A helical minibinder against a DUF559 domain

The surface covered by the binder was a helical stretch of a DUF559 domain-containing protein from Candidatus Taylorbacteria, together with the loops beside it. Exposed aliphatic side chains and a tryptophan ran along the helix, bordered by lysines and an arginine. All structures and changes in binding described here were computed, and none was measured in the laboratory.

Target sequence: MHSRLPYNKKLTQRARAMRTVSTLSEVLLWNQLKKKKLNGLQFYRQFPIHNYIVDFYCKEIKLAIEIDGAIHQTTRKEDTFRQREIESLGVSFLRFRTSEVEKDIGSVLIRIKNFSS

Starting binder, 94 residues: MKSKKEKAKKKLKKIIDKLDYIVDQILKIGIEEILKNKSLVKFLQYILDLYDFIQEFLENGEFDEKKFKKFAKKFIKFLKKNPKLFKLFQKVMQ

Structure prediction before any mutation:
Amino acid sequence: MHSRLPYNKKLTQRARAMRTVSTLSEVLLWNQLKKKKLNGLQFYRQFPIHNYIVDFYCKEIKLAIEIDGAIHQTTRKEDTFRQREIESLGVSFLRFRTSEVEKDIGSVLIRIKNFSS
Amino acid sequence: MKSKKEKAKKKLKKIIDKLDYIVDQILKIGIEEILKNKSLVKFLQYILDLYDFIQEFLENGEFDEKKFKKFAKKFIKFLKKNPKLFKLFQKVMQ
Repeated sequence: MHSRLPYNKKLTQRARAMRTVSTLSEVLLWNQLKKKKLNGLQFYRQFPIHNYIVDFYCKEIKLAIEIDGAIHQTTRKEDTFRQREIESLGVSFLRFRTSEVEKDIGSVLIRIKNFSS
Repeated sequence: MKSKKEKAKKKLKKIIDKLDYIVDQILKIGIEEILKNKSLVKFLQYILDLYDFIQEFLENGEFDEKKFKKFAKKFIKFLKKNPKLFKLFQKVMQ
């Protein structure tokens, strides 16, 4: 059972705002990946790997994709540890900021395509 | 010739196409306007979650009925509070 951090109304409001921006970025990228539209590859949303959930995952090429919020970062050590654990399972990892997805999705898709080639 | 499972899969694939249509229409509004409307963003999240339930069944034959009932209660409650989105959803899902 996970213990919950003390409730803080301001942190909850910040988390909701960050989720709103992240949700739209996820919709935008998913709209490009769904139905095998990118190189015939099947992506899944919110895919469980080990003890973590990644934003997108392609089983065929073992590629995890995450969209990171521009406003807040978790600690870099925590992010590095999580990514290293996932990578130790043979999973490759690509990270994009919400701004890249919203403003330059073409470059995001090129990087994903280049990985699958 | 076709089993009940095959008929259900065909219906679910048509539902996915309708969900895709809803997403496409909403994205045409434009990113800036969508971000100003928290209900619209939340609606998109519900549509994507529904897509995930359907796709998981189509791909793996897996369906978490308890999780889906919980999701459906929240989605219906949200739609009742957002009549324009509810009308859109009903029209497309006809």

The binder's first helix set Asp17, Asp20 and Asp24 against target Lys34 and Lys35, and Leu27 against target Val27, Leu28 and Asn31. Its second helix covered target Leu24 and Leu28. Its third ran from target Thr20 past Trp30 to Arg45 and Tyr44. Each candidate carried binder mutations made in the parent sequence, meaning the best design up to that point.

(1) According to the structural model, L27F/I34L/Y51K greatly decreased binding. Binder Leu27 had fitted against target Val27, Leu28 and Asn31, Ile34 against target Leu24, and Tyr51 against target Trp30. The candidate could not be placed reliably. Altered hydrophobic shapes or a new positive charge near the target's lysines might have been responsible, and the starting design remained the parent.

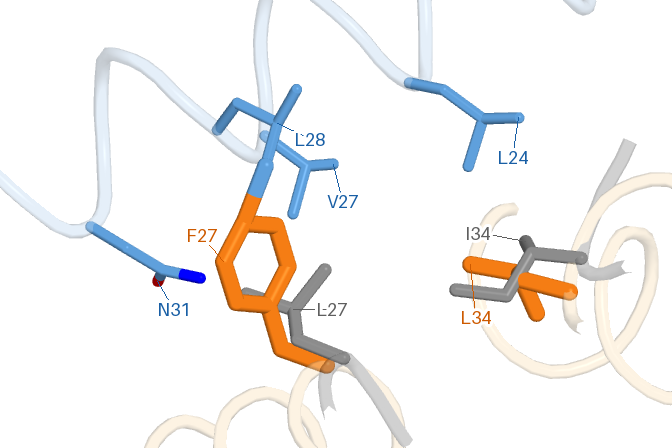
L27F and I34L beside target Leu24, Val27, Leu28 and Asn31, with old side chains gray, new ones orange and target residues blue. The close-ups each come from a single predicted structure, whose polar contacts are dashed; the discussion ignores those that don't recur across predictions.

(2) L48E was expected to come out far behind the parent sequence. Leu48, in the binder's third helix, had lain against target Val27, Trp30 and Arg45, and no dependable complex emerged with glutamate there. Although a carboxylate can pair with arginine, the cost of stripping its water beside valine and tryptophan probably outweighed any attraction. The mutation was discarded.

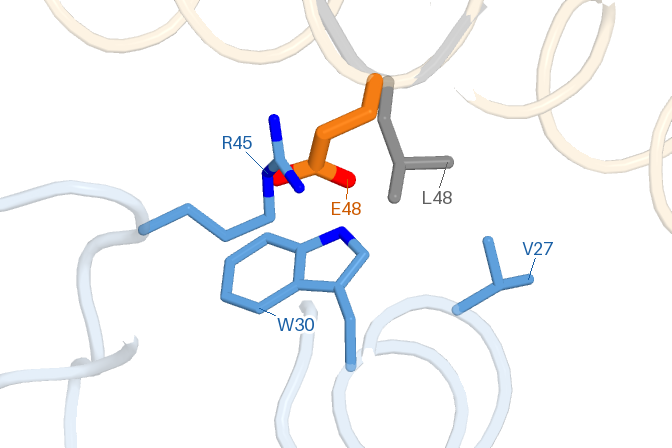
L48E laid onto the parent's pose, with target Val27, Trp30 and Arg45.

(3) The predicted effect of D20P/Q45N/Y51L on binding was strongly unfavorable, and the candidate's position was uncertain. Proline removed the carboxylate that bridged target Lys34 and Lys35 and may have distorted the first helix. Asparagine shortened the side chain that had hydrogen-bonded to target Thr23, while leucine took away the ring against target Trp30. These costs could not be separated, and nothing was retained.

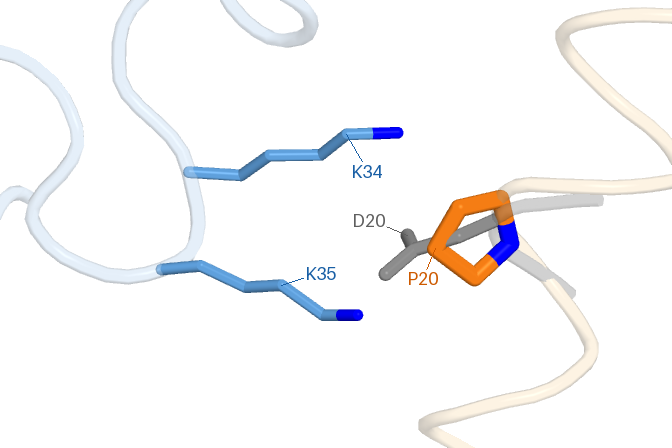
D20P superimposed on the parent's pose near target Lys34 and Lys35.

(4) In the model, L27W/Q45T/Q55S sharply weakened binding and gave no trustworthy arrangement of the chains. Tryptophan may have been too bulky for the place binder Leu27 occupied against target Leu28 and Asn31, and threonine too short to reach target Thr23. Binder Gln55 had only grazed target Trp30, Gln42 and Phe43. The parent stood.

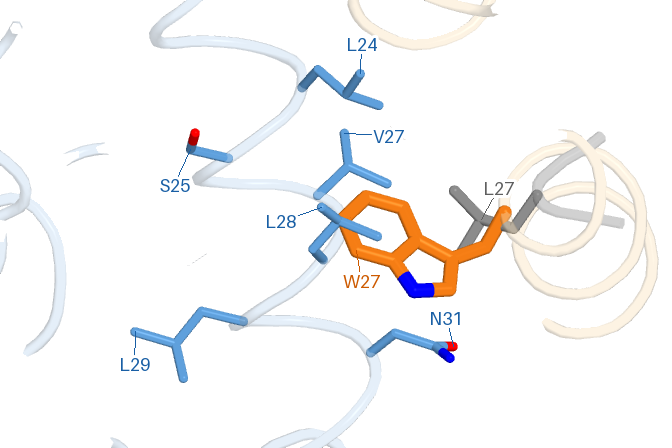
L27W placed on the parent's pose among target Leu24, Val27, Leu28 and Asn31.

(5) Q55E was projected to fall behind the parent sequence. The glutamate formed a salt bridge with target Arg45, but the binder shifted. Its Val41 left target Thr20 and Thr23, and its Leu48 left target Trp30. Binder Glu62 found target Lys9, while binder Lys67 approached the like charge of target Arg16. The new ion pairs apparently did not repay the lost packing, and the mutation was dropped.

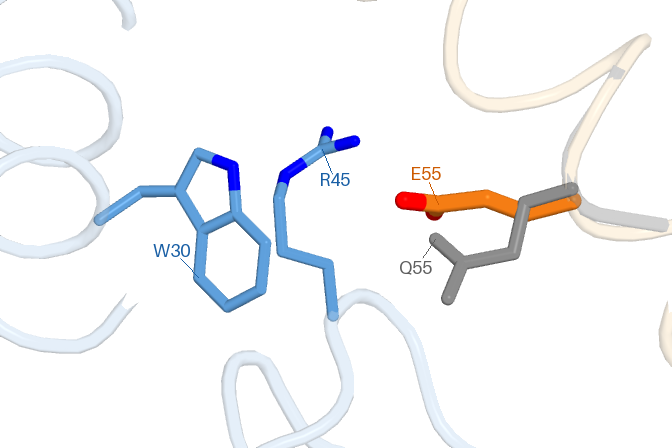
Q55E with target Trp30 and Arg45, the parent binder laid onto the new pose.

(6) For D17R/L48D/E59H, the computed effect on binding was severely adverse, with no well-defined complex. Arginine reversed the charge that had paired with target Lys35, and histidine replaced a glutamate resting on target Tyr44. Aspartate put an acid into the largely nonpolar site at target Val27 and Trp30, which by analogy with L48E could have sufficed for the loss. None was kept.

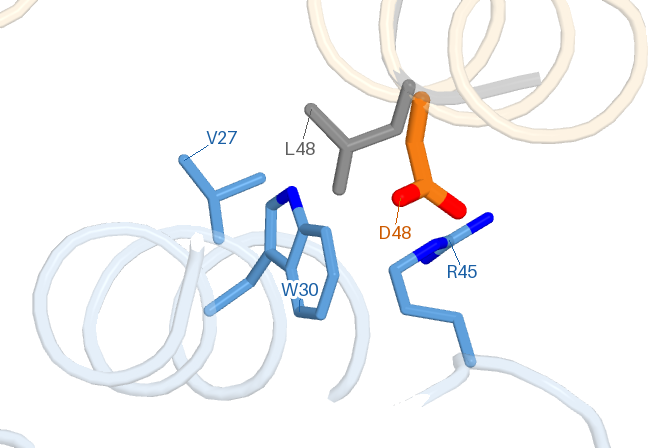
L48D laid onto the parent's pose beside target Val27, Trp30 and Arg45.

(7) The structural model indicated that N60G left binding essentially unaffected. Binder Asn60 had merely brushed target Lys59, and glycine made no lasting contact. Elsewhere, binder Leu35 reached target Thr20 and binder Glu59 hydrogen-bonded to target Tyr44, without net benefit. The asparagine seemed dispensable, but the parent was left unchanged.

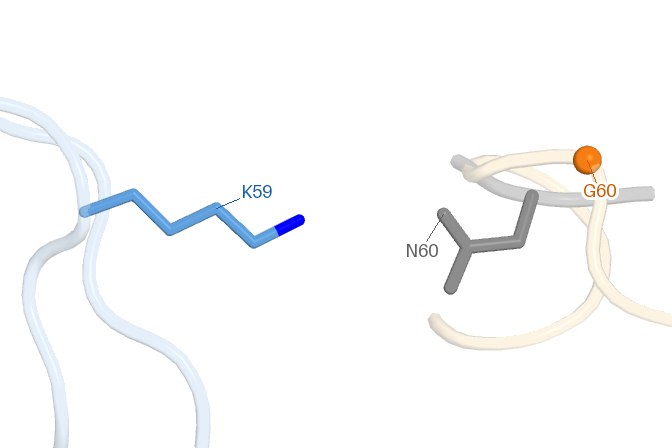
N60G near target Lys59.

(8) If tested, L27A/L44A/Q55N would be expected to trail the parent sequence by a wide margin. Binder Leu27 and Leu44 had both packed against target Val27, whereas Gln55 was peripheral. No convincing pose was found. Cutting both leucines back to methyl groups plausibly left that hydrophobic patch poorly covered, and the candidate was set aside.

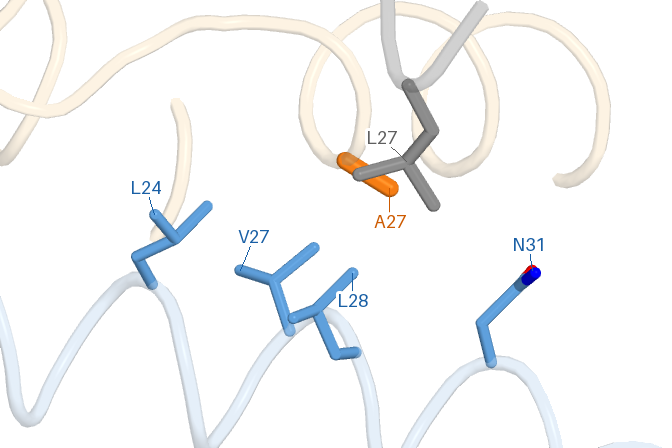
L27A with target Leu24, Val27, Leu28 and Asn31.

(9) I16K/D17E/Y51A had an unfavorable predicted effect on binding, and its placement was unresolved. Lysine at binder position 16 introduced a like charge near target Lys35. Glutamate preserved the charge of Asp17, that lysine's partner, but lengthened its reach, and alanine removed the ring against target Trp30. Any of these might have contributed, and the parent was retained.

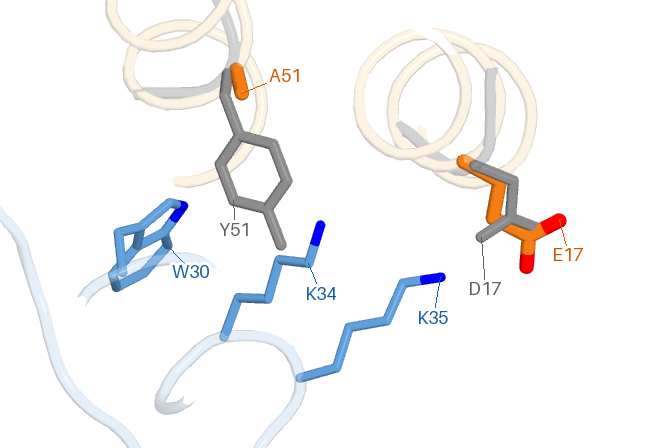
Y51A and D17E superimposed on the parent's pose, with target Trp30, Lys34 and Lys35.

(10) According to the model, V41F/D49N/N60H decreased binding. Binder Val41 had sat on target Thr20 and Thr23, but phenylalanine lay on target Leu24 in a displaced pose. Asn49 skimmed target Arg19 and Thr20, where Asp49 had been near Arg45, and His60 made no steady contact. Binder Ile34 lost target Leu24, Leu27 lost target Leu28, and Gln45 lost its hydrogen bond. The larger ring may have forced the rearrangement, and the candidate was not pursued.

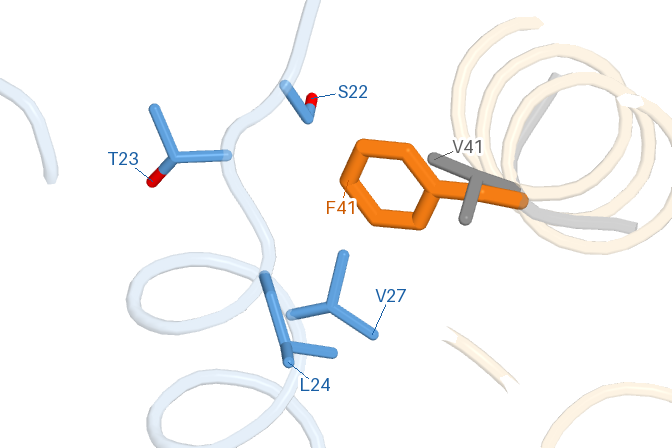
V41F with target Ser22, Thr23, Leu24 and Val27, the parent binder laid onto the new pose.

(11) D17G/I34V/Y51M was forecast to finish well behind the parent sequence, and no reliable binding mode was obtained. Glycine removed the partner of target Lys35 and is also a poor helix former. Valine offered target Leu24 less surface than isoleucine, and methionine offered target Trp30 no aromatic face. The losses may have compounded one another, and none of the mutations was adopted.

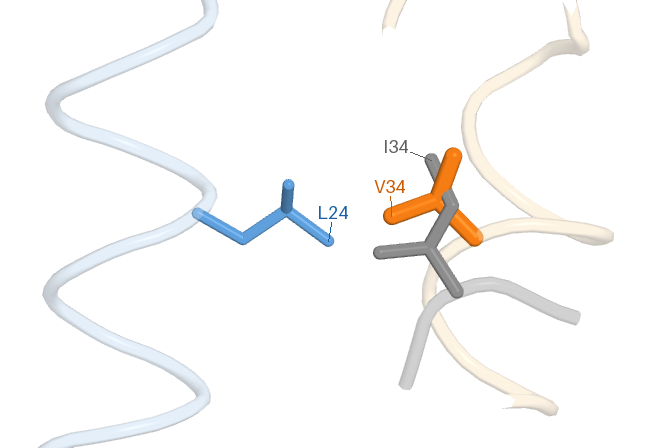
I34V beside target Leu24.

(12) The modelled effect of L27Q/D52Q/Q55D on binding was highly unfavorable, leaving the docking in doubt. A polar amide replaced the leucine against target Val27 and Leu28, and neutralizing binder Asp52 removed its salt bridge to target Arg45. An acid at binder position 55 evidently did not compensate, consistent with Q55E. The starting design was still the parent.

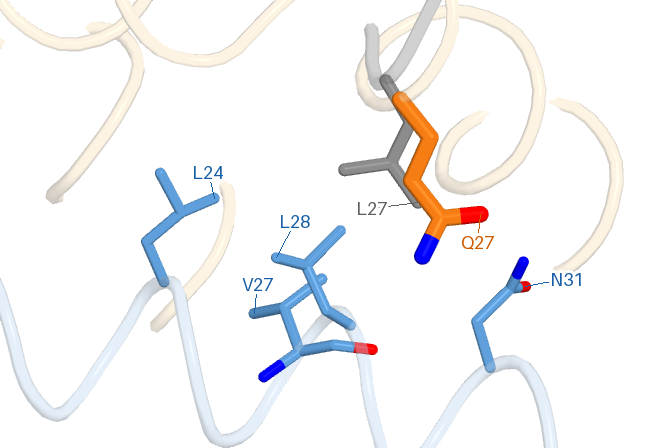
L27Q placed on the parent's pose with target Leu24, Val27, Leu28 and Asn31.

(13) According to the structural model, L48M greatly increased binding. Methionine kept the leucine's contacts with target Val27, Trp30 and Arg45 and extended to target Glu26. Its long, unbranched side chain probably followed this surface more closely, without the desolvation cost of an acid. Binder Ile16, Leu35 and Tyr51 gained packing on target Lys35, Thr20 and Lys34, respectively. The gain came despite losing the binder's Asp24 salt bridge, its Gln45 hydrogen bond and the contact of its Leu27 with target Val27. This candidate became the parent sequence.

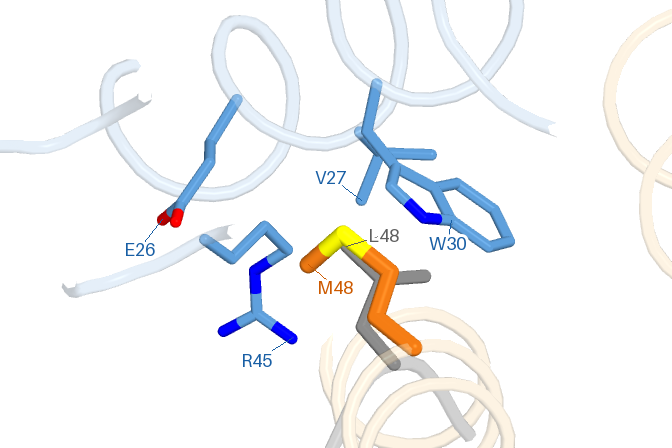
L48M with target Glu26, Val27, Trp30 and Arg45.

(14) L44I/E59D/N60S was expected to come out far behind the new parent. Binder Ile44 still touched target Val27, Asp59 hydrogen-bonded to target Tyr44, and Ser60 had no stable partner. Binder Asp24 regained target Lys34, but Ile16, Leu27 and Ile31 parted from target Lys35, Leu28 and Glu102, respectively. The branched isoleucine may have disturbed neighboring packing, though the contacts did not establish a cause. The mutations were discarded.

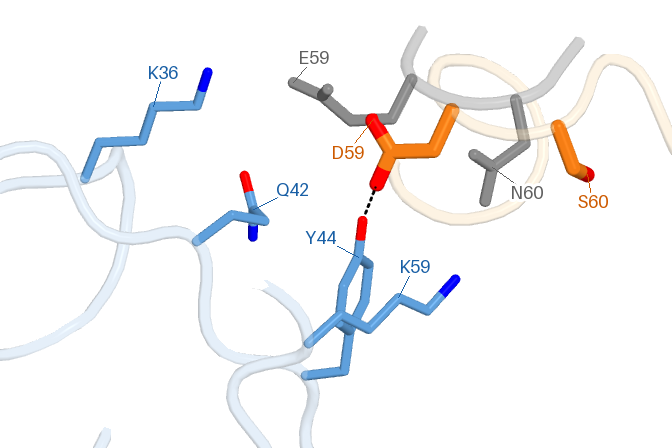
E59D and N60S with target Lys36, Gln42, Tyr44 and Lys59.

(15) The predicted effect of K14E on binding was about null. Neither lysine nor glutamate at this position in the binder's first helix held a contact with the target. The charge reversal was presumably too remote from the target's basic residues to matter, and it was not carried forward.

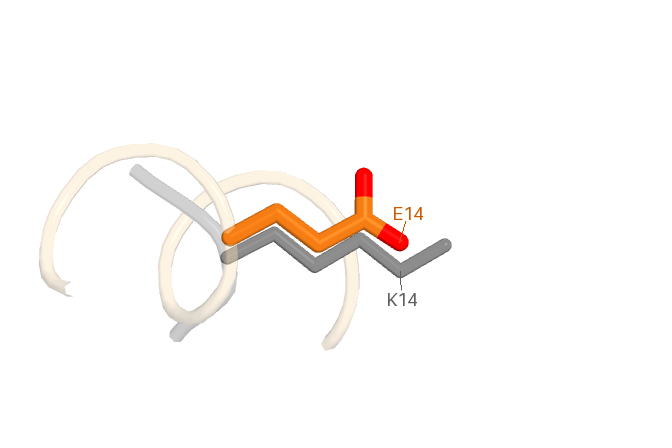
K14E, with no target residue close enough to be drawn.

(16) In the model, I31P/K38P/Y51W strengthened binding. Binder Trp51 kept the tyrosine's contacts with target Trp30 and Lys34 and added Lys35, which binder Ile16 released. A broad indole suits both an aromatic neighbor and the aliphatic stems of lysines. Pro31 retained target Glu102 but gave up Leu24 and Leu28, while binder Val41 gained Leu24. Pro38 removed a positive charge near target Arg16 and just touched Thr20. Both prolines lay near helix starts, where proline is usually tolerated. No mutation could be credited alone, and all three joined L48M in the parent sequence.

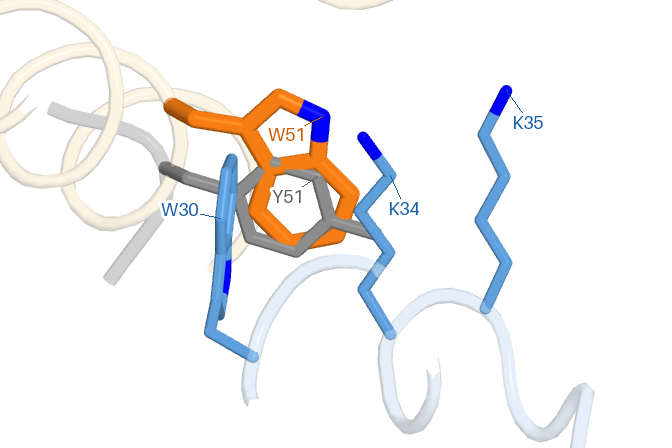
Y51W with target Trp30, Lys34 and Lys35.

(17) L35K/S39N/Q45L was projected to lag far behind the parent sequence. Binder Lys35 kept target Val21 and Leu24 and formed a salt bridge with Glu102, but lost Thr20. Binder Leu45 still packed on target Thr23, and position 39 stayed out of contact. Binder Glu32 came close to the like-charged target Glu102, Met48 lost target Glu26, and Val23 lost target Trp30. Repulsion and poorer packing seemed to outweigh the new ion pair, so the parent was kept.

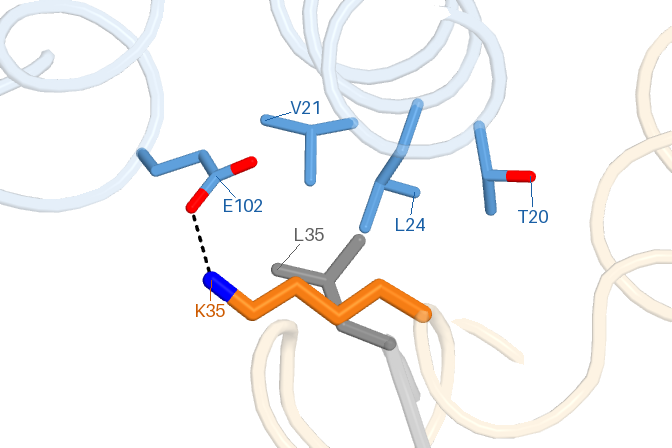
L35K with target Thr20, Val21, Leu24 and Glu102.

(18) The computed effect of I16P/D17N/D49E on binding was strongly unfavorable. Asparagine reduced the salt bridge with target Lys35 to a hydrogen bond, and glutamate lost the bridge that binder Asp49 had made to target Arg45 in the parent. Pro16 made no steady contact and may have strained the first helix. Binder Leu27 regained target Val27, but Trp51 lost target Lys35 and Val41 lost target Leu24. The candidate was not retained.

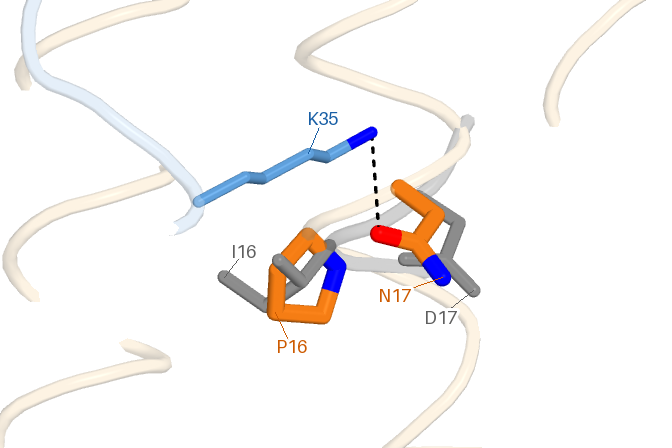
D17N and I16P near target Lys35, the parent binder laid onto the new pose.

The best design overall was candidate 16, carrying I31P/K38P/L48M/Y51W. Its interface was modelled with confidence, and its predicted binding was far better than that of the starting design.

Final binder: MKSKKEKAKKKLKKIIDKLDYIVDQILKIGPEEILKNPSLVKFLQYIMDLWDFIQEFLENGEFDEKKFKKFAKKFIKFLKKNPKLFKLFQKVMQ

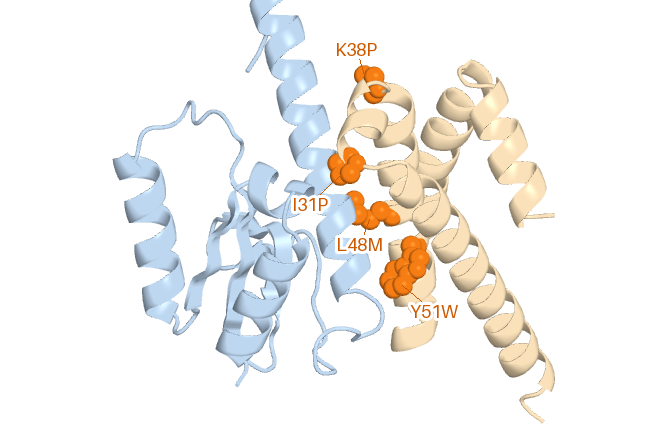
The final complex, with the target pale blue, the binder pale orange and side chains that differ from the start as orange spheres.

The predictions favored close nonpolar packing along the target helix, flanked by acids. The clearest preference was at binder position 48, where flexible methionine spanned target Glu26, Val27, Trp30 and Arg45. With less certainty, they favored a large aromatic side chain at binder position 51, against target Trp30, Lys34 and Lys35. Binder Val23, Leu27, Ile34, Leu35, Val41 and Leu44 supplied aliphatic cover from target Thr20 to Asn31, with Gln45 on target Thr23 and Pro31 on target Glu102. At the margins, binder Asp17 and Asp20 paired with the target's lysines, and Asp49 and Asp52 with target Arg45.

The predictions argued most directly against glutamate at binder positions 48 and 55. From combined mutations only, they also discouraged resizing the aliphatic residues at 27, 34, 41 and 44, placing lysine at 35, removing the ring at 51, altering the flanking aspartates, or putting proline within the first helix. Binder positions 14 and 60 tolerated the single mutations tried, and added salt bridges brought no predicted benefit when packing was lost with them.